Researcher: The starting design is a 64-residue minibinder against a nucleoside deaminase from Streptomyces.

Target: MWLAIEQARRNPEWPFGAVIVDTRTGEVLGSGVNTGDDSPLLHGEVVAMNDYVRRQGNQGWADTTLYTTGEPCSMCMSAMAWANLRRVVWASSIDDIRRTGVIQIDLTARQVAASARSFYKPVLLLGGVLADHTNHLFREAQRLRESLPDASGVQHG

Starting binder: QLTPEEVFEILMELLPTRDDFVEVAEELGLDVDDVAEINDDGELVFSLTESQLRRIAKRALEKQ

This is the structural model for those sequences.
């Protein structure tokens, strides 16, 4: 989780950081942070998954764990379901992030995984890991955004 | 301090069957449906918080 938090620090206004590791060894196989200024698809989890594919190819997902600073939104969780990424660990919940002022789709990672149960076979969906640290990051991010308003209308996540 | 991943591995060693997990969750007053699901292959899918994970693991150790 600490490495996902380090990724998140690269975007203080949108501190959604993720890493993908080998579950057995802990080796970092991909990493990313929200780059929503480049594309609304580029959430931290998606950036990390794209980096993983670049490094490892489109294979081996079932032997990895994805760590992310925020509970995956329905877009990112669906991407993990398509990849059969079996272990997902997050810090701040969707509700925690929404309470800081960030717009969130009202659909939990568990609900998305359940909707994909015919093909997606996760082992572990684990929340709340270091949530006190990441909740602080999201609160500080909201303060930064309020001081420097963005007129683009693009939603980040 | 054990990482949440290390705690999960220990839990899987202590509660190797679905019925063992259900028993411990019920003893803690947890609804099993709030912390796990059964996939189409009959396997447990764990969906829980770190706090719930540590509570279940602690109870499982007490039963040794």
């Amino acid at each position: 989780m600490w490495l996902a938090i380090e990724q998140a620090r690269r975007n203080p206004e949108w501190p959604f950081g993720a890493v993908i590791v080998d579950t057995r060894t802990g080796e970092v196989l991909g990493s990313g942070v929200n780059t929503g200024d480049d594309s609304p698809l580029l959430h931290g989890e998606v950036v990390a998954m794209n980096d993983y594919v670049r490094r490892q190819g489109n294979q081996g997902w079932a032997d990895t764990t994805l760590y992310t600073t925020g509970e995956p939104c329905s877009m990112c969780m669906s991407a993990m379901a398509w990849a059969n990424l079996r272990r997902v660990v997050w810090a701040s919940s969707i509700d925690d992030i929404r309470r800081t002022g960030v717009i969130q789709i009202d659909l939990t990672a568990r609900q998305v995984a359940a909707s994909a149960r015919s093909f997606y076979k996760p082992v572990l969906l684990l929340g709340g890991v270091l949530a006190d640290h990441t909740n602080h990051l999201f609160r500080e991010a909201q303060r930064l955004r309020e001081s420097l308003p963005d007129a683009s209308g693009v939603q980040h996540g | 301090q054990l990482t949440p991943e290390e705690v999960f591995e220990i839990l899987m060693e202590l509660l190797p069957t679905r019925d063992d997990f259900v028993e411990v969750a019920e003893e803690l007053g947890l609804d099993v449906d709030d912390v796990a699901e059964i996939n189409d292959d009959g396997e447990l899918v764990f969906s829980l918080t770190e706090s719930q994970l540590r509570r279940i693991a602690k109870r499982a150790l007490e039963k040794q």

How does it sit?

Modeller: Every structure and outcome here is computed, with no binder made or measured. The binder's second strand runs along a target strand, with F46, L48 and nearby E50 forming backbone hydrogen bonds to target V123, L125 and G127. On the binder's first helix, P4, E5 and F8 meet target V129, Y67 and the V123/L124 pair, respectively. An acidic stretch of the binder, D33 to D41, faces target R110, R117 and K121.

Researcher: The first round pairs D40E, in a binder loop, with L53S, in the third helix. What happens?

Modeller: It comes out far behind in the prediction, so the start remains the working design. D40 forms a salt bridge with target R117, and L53 rests against target L126. Glutamate keeps the charge, whereas serine gives up hydrophobic surface, making L53S the likelier cause. The variant has no reliable pose to check that against.

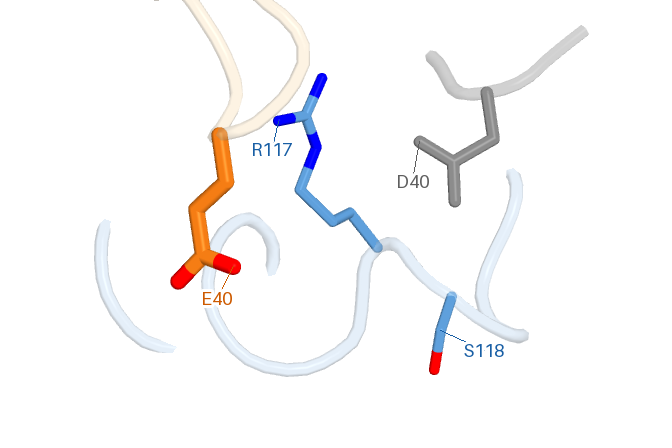
D40E near target R117 and S118, laid onto the earlier pose, with the old side chain gray, the new one orange and target residues blue. These views use one predicted model apiece and draw its polar contacts as dashes; a bond that most other predictions lack is treated as absent in the text.

Researcher: What about D34A in a loop, with F46E in the second strand?

Modeller: The pair is predicted to be strongly deleterious and is dropped. Originally, D34's backbone bonds to target R110, and F46 lies against target L124. The variant cannot be placed with confidence, perhaps because a charge suits that hydrophobic spot poorly.

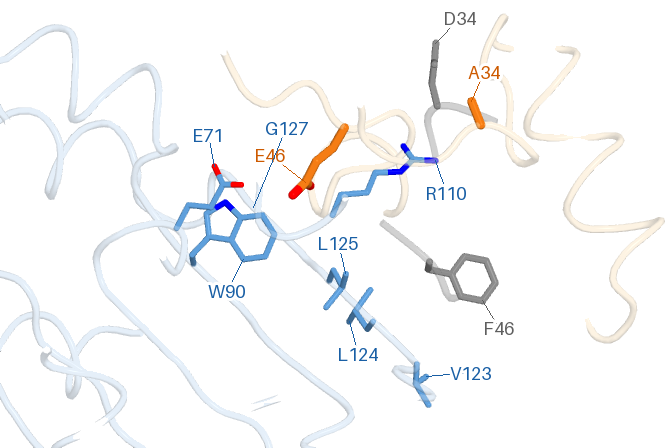
F46E and D34A overlaid on the earlier pose, with target residues including R110, V123, L124 and L125.

Researcher: And V35G with A36L, where the first strand begins?

Modeller: The modelled interface deteriorates sharply, leaving no dependable pose, and neither is kept. Both original residues only graze target R110, so contacts explain little. Glycine may make the approach to the strand too flexible.

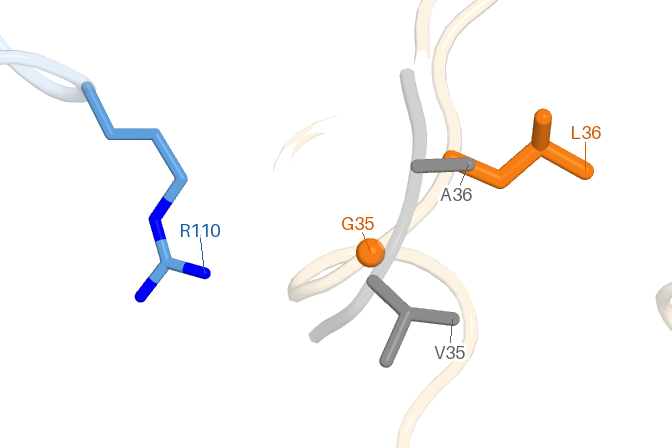
V35G and A36L beside target R110.

Researcher: Suppose A36L comes with the loop mutation D40P instead.

Modeller: That comes out ahead in the prediction and becomes the working design. L36 has no lasting target contact. P40 packs against target R117 in place of the salt bridge, binder I38 loses its backbone bond to R117, and binder E43 gains a salt bridge with target R86. Proline may stiffen the loop usefully, though neither mutation is isolated. The result also casts suspicion on V35G in the previous round.

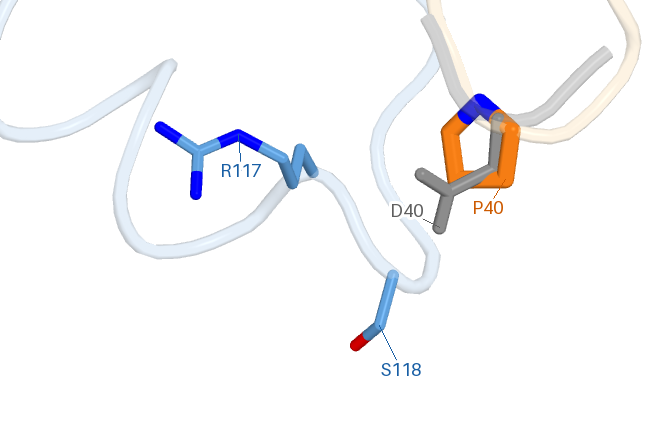
D40P with target R117 and S118.

Researcher: Next come E5V in the first helix, D41S in a loop and V45Y in the second strand.

Modeller: Together they are predicted to be harmful and are discarded. V5 loses the hydrogen bond to target Y67 and only brushes that area. The salt bridges from binder D41 to target K121 and binder E43 to target R86 disappear. Y45 reaches beyond target P122 to V123 and L125, but the wider packing apparently fails to compensate.

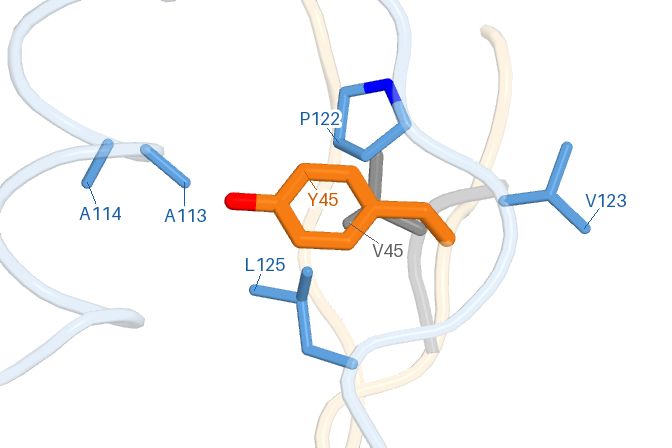
V45Y among target A113, A114, P122, V123 and L125.

Researcher: How does E5M fare with the strand mutations F46I and L48I?

Modeller: It falls behind in the prediction, so the working design stands. M5 trades target Y67 for L124. Both isoleucines preserve the backbone pairing, I46 touches target L124, and binder D41 and S47 gain contacts, so the contacts offer no clear explanation. Side chains branched next to the backbone may fit poorly at 46 or 48.

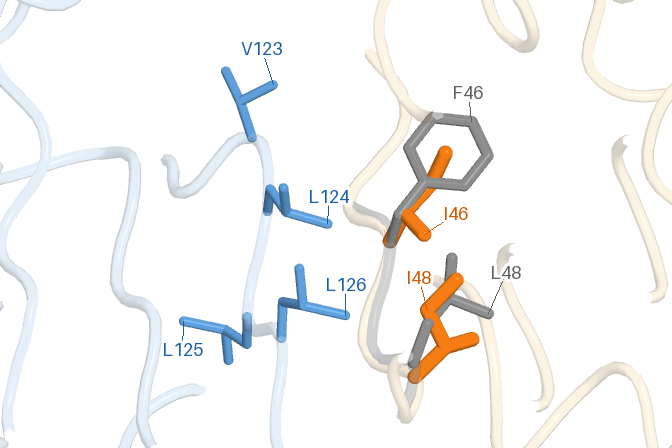
F46I and L48I along target V123 to L126.

Researcher: What does S47V do alone, in that same strand?

Modeller: It is predicted to be beneficial and is carried forward. In the working design, serine packs only against target R110, while valine also reaches L125. Valine favors strand geometry and probably suits the nonpolar surface formed by the leucine and the arginine's stem.

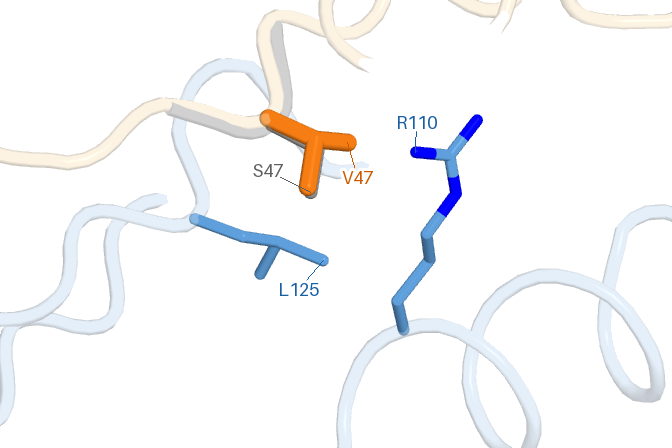
S47V next to target R110 and L125.

Researcher: Now E5M returns, with L61I in the third helix.

Modeller: The modelled interface improves, and both join the working design. Position 5 exchanges its hydrogen bond and packing with target Y67 for contact with T23 and L124, a plausible setting for flexible, nonpolar methionine. Residue 61 has no stable target contact before or after, though it could contribute through the binder's fold.

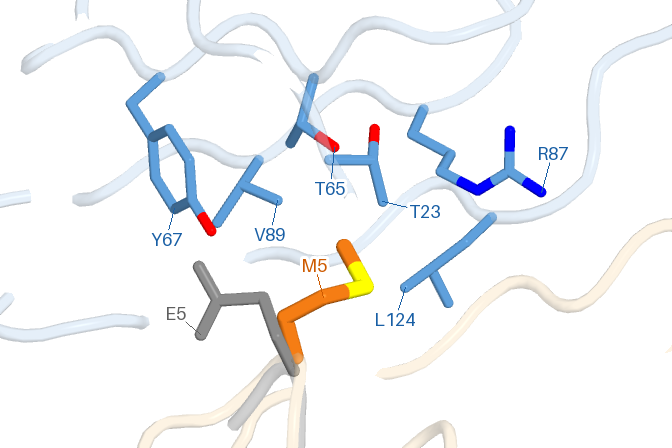
E5M surrounded by target T23, T65, Y67, R87, V89 and L124.

Researcher: What follows from E37D in the first strand, plus D41S?

Modeller: The pair is predicted to be neutral and is not adopted. The shorter D37 loses both packing and the salt bridge with target R110, and S41 merely skims target K121. Those bridges may add little, as is common for charges exposed to water.

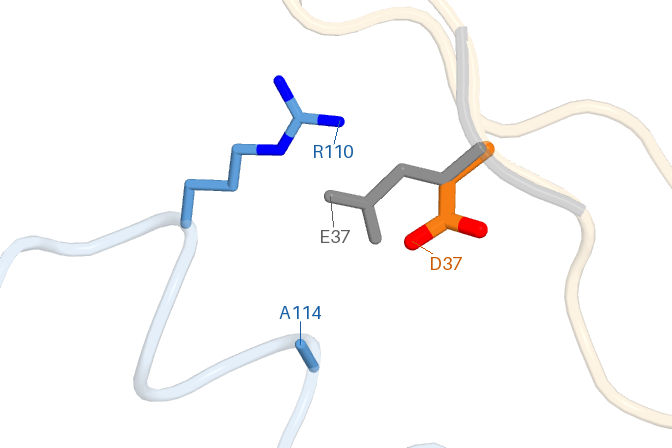
E37D with target R110 and A114.

Researcher: And F8I in the first helix, with F46L?

Modeller: This round comes out behind in the prediction, so both phenylalanines stay. I8 keeps target L124 but loses V123, while L46 retains the backbone bonds. Loop contacts shift too: binder N39 picks up target K121 and P122, and P40 moves from target R117 to Y120. Binder E37 also stops packing against target R110. Losing either ring could be responsible.

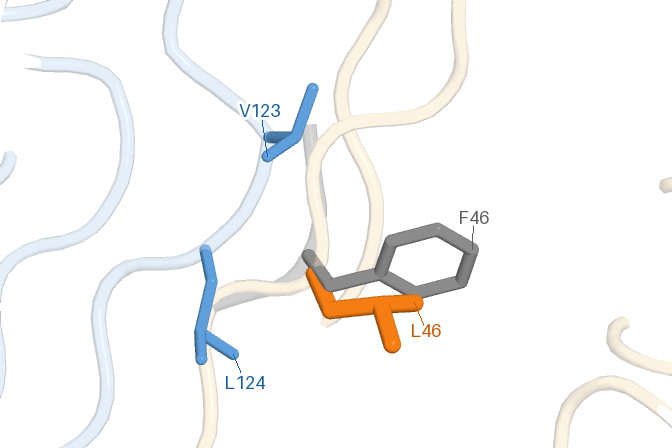
F46L beside target V123 and L124.

Researcher: What if those positions take F8M and F46Y?

Modeller: That is predicted to be harmless, but brings no gain and is not kept. M8 also loses target V123 while holding L124, and Y46 maintains the strand pairing. This suggests that position 8's contact with V123 is dispensable and that tyrosine can stand in at 46.

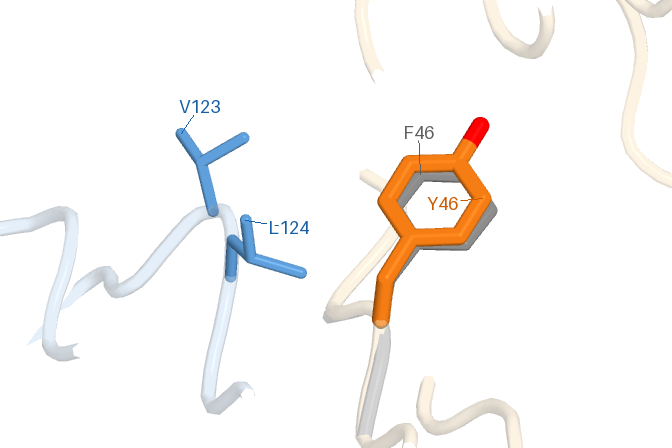
F46Y beside target V123 and L124.

Researcher: How about the loop mutation D33A alone?

Modeller: It comes out level in the prediction, and D33 stays. The hydrogen bond to target R110 uses this residue's backbone and survives with alanine, which probably explains the tolerance.

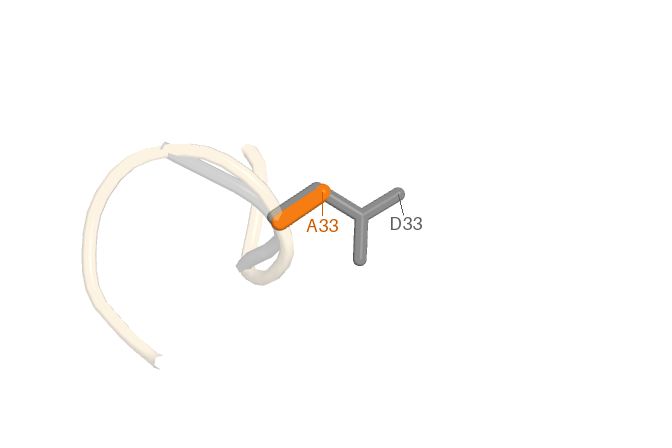
D33A, with no target residue near enough to be drawn.

Researcher: And F46S alone?

Modeller: The modelled interface deteriorates severely, so F46 is retained. The backbone bonds to target V123 and L125 persist, so they cannot explain it. A large aromatic side chain may support the packing around the paired strands. That would fit the tolerated tyrosine variant and the setbacks in rounds containing glutamate, isoleucine or leucine here.

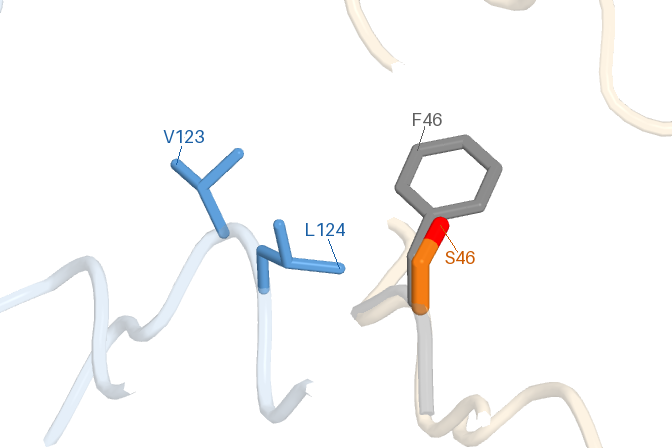
F46S beside target V123 and L124.

Researcher: Next is the reversal M5E, with T49L in the second strand.

Modeller: The predicted effect is neutral, leaving the working design unchanged. E5 gives up target T23 and L124 and regains its bond and packing with Y67. L49 rests on target G127, where threonine only grazes L126 and G127. The mutations might offset each other, or both might matter little.

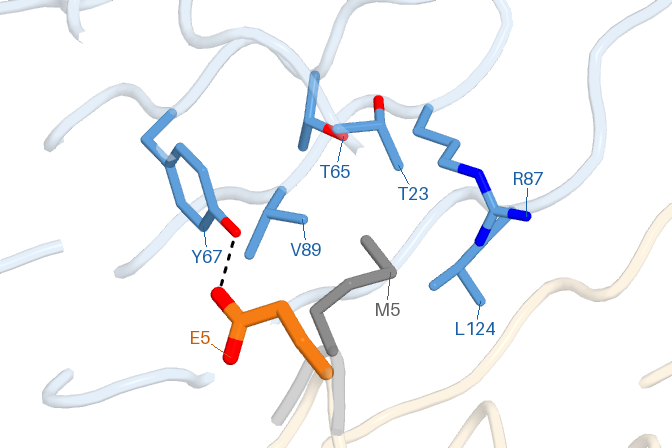
M5E with target residues including T23, Y67 and L124.

Researcher: What about two asparagines, M5N and F46N?

Modeller: They are predicted to be very harmful and are rejected. M5 ordinarily meets target T23 and L124, and F46 pairs with the target strand, but no trustworthy pose emerges for the variant. Small polar residues seem ill suited here, and given F46S, the change at 46 could be enough.

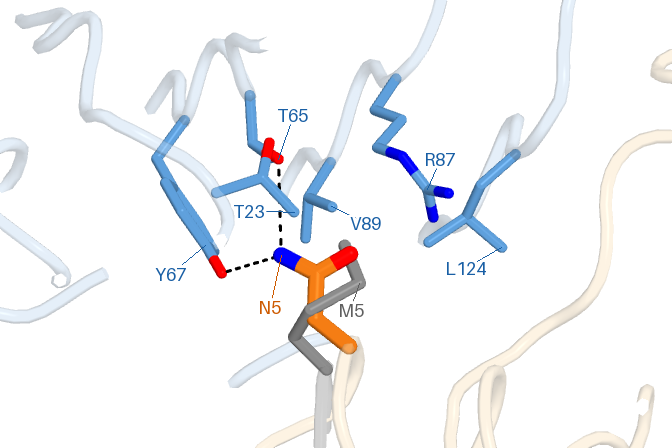
M5N with target residues including T23, Y67 and L124.

Researcher: And P4V and M12R in the first helix, with V22A in the second?

Modeller: The trio is predicted to be helpful and is kept. V4 holds proline's contact with target V129 and adds L126. R12 comes near the like-charged target R87, where M12 has no regular contact, and residue 22 makes none in either form. Binder E43 loses its bridge to target R86. Broader hydrophobic packing at position 4 may outweigh these apparent costs, but no mutation can be credited separately.

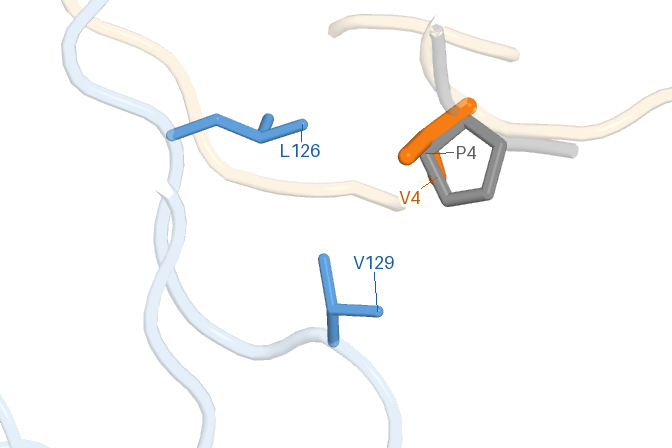
P4V with target L126 and V129.

Researcher: Which design is best overall?

Modeller: That one, which comes out far ahead of the start in the prediction and has a confidently modelled interface. It carries P4V, E5M, M12R, V22A, A36L, D40P, S47V and L61I.

Final binder: QLTVMEVFEILRELLPTRDDFAEVAEELGLDVDDVLEINPDGELVFVLTESQLRRIAKRAIEKQ

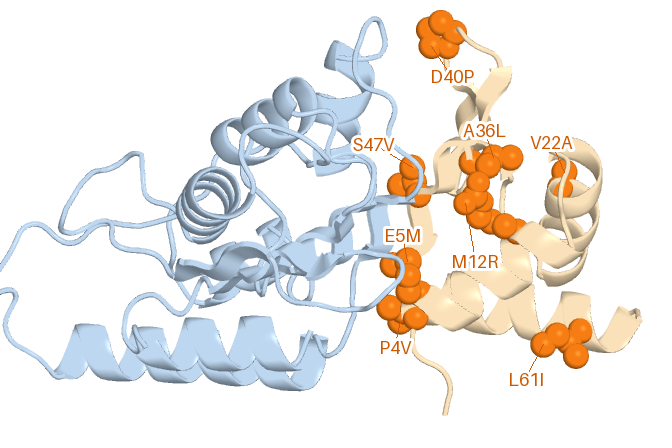
The whole final complex, with the target pale blue, the binder pale orange and side chains that differ from the start as orange spheres.

Researcher: So what does this target want from a binder?

Modeller: The predictions favor backbone pairing from binder positions 46, 48 and 50 to target V123, L125 and G127, surrounded by nonpolar side chains. The clearest preferences are an aromatic ring at 46 and valine over serine at 47, against target R110 and L125. Combined mutations give more tentative support to valine at 4, methionine at 5, proline at 40 and leucine at 53. The acidic side chains at 33, 37 and 41 appear replaceable. The predictions argue against glycine at 35 and serine at 53, though neither is isolated, and most clearly against a small polar residue at 46, even when the backbone bonds survive.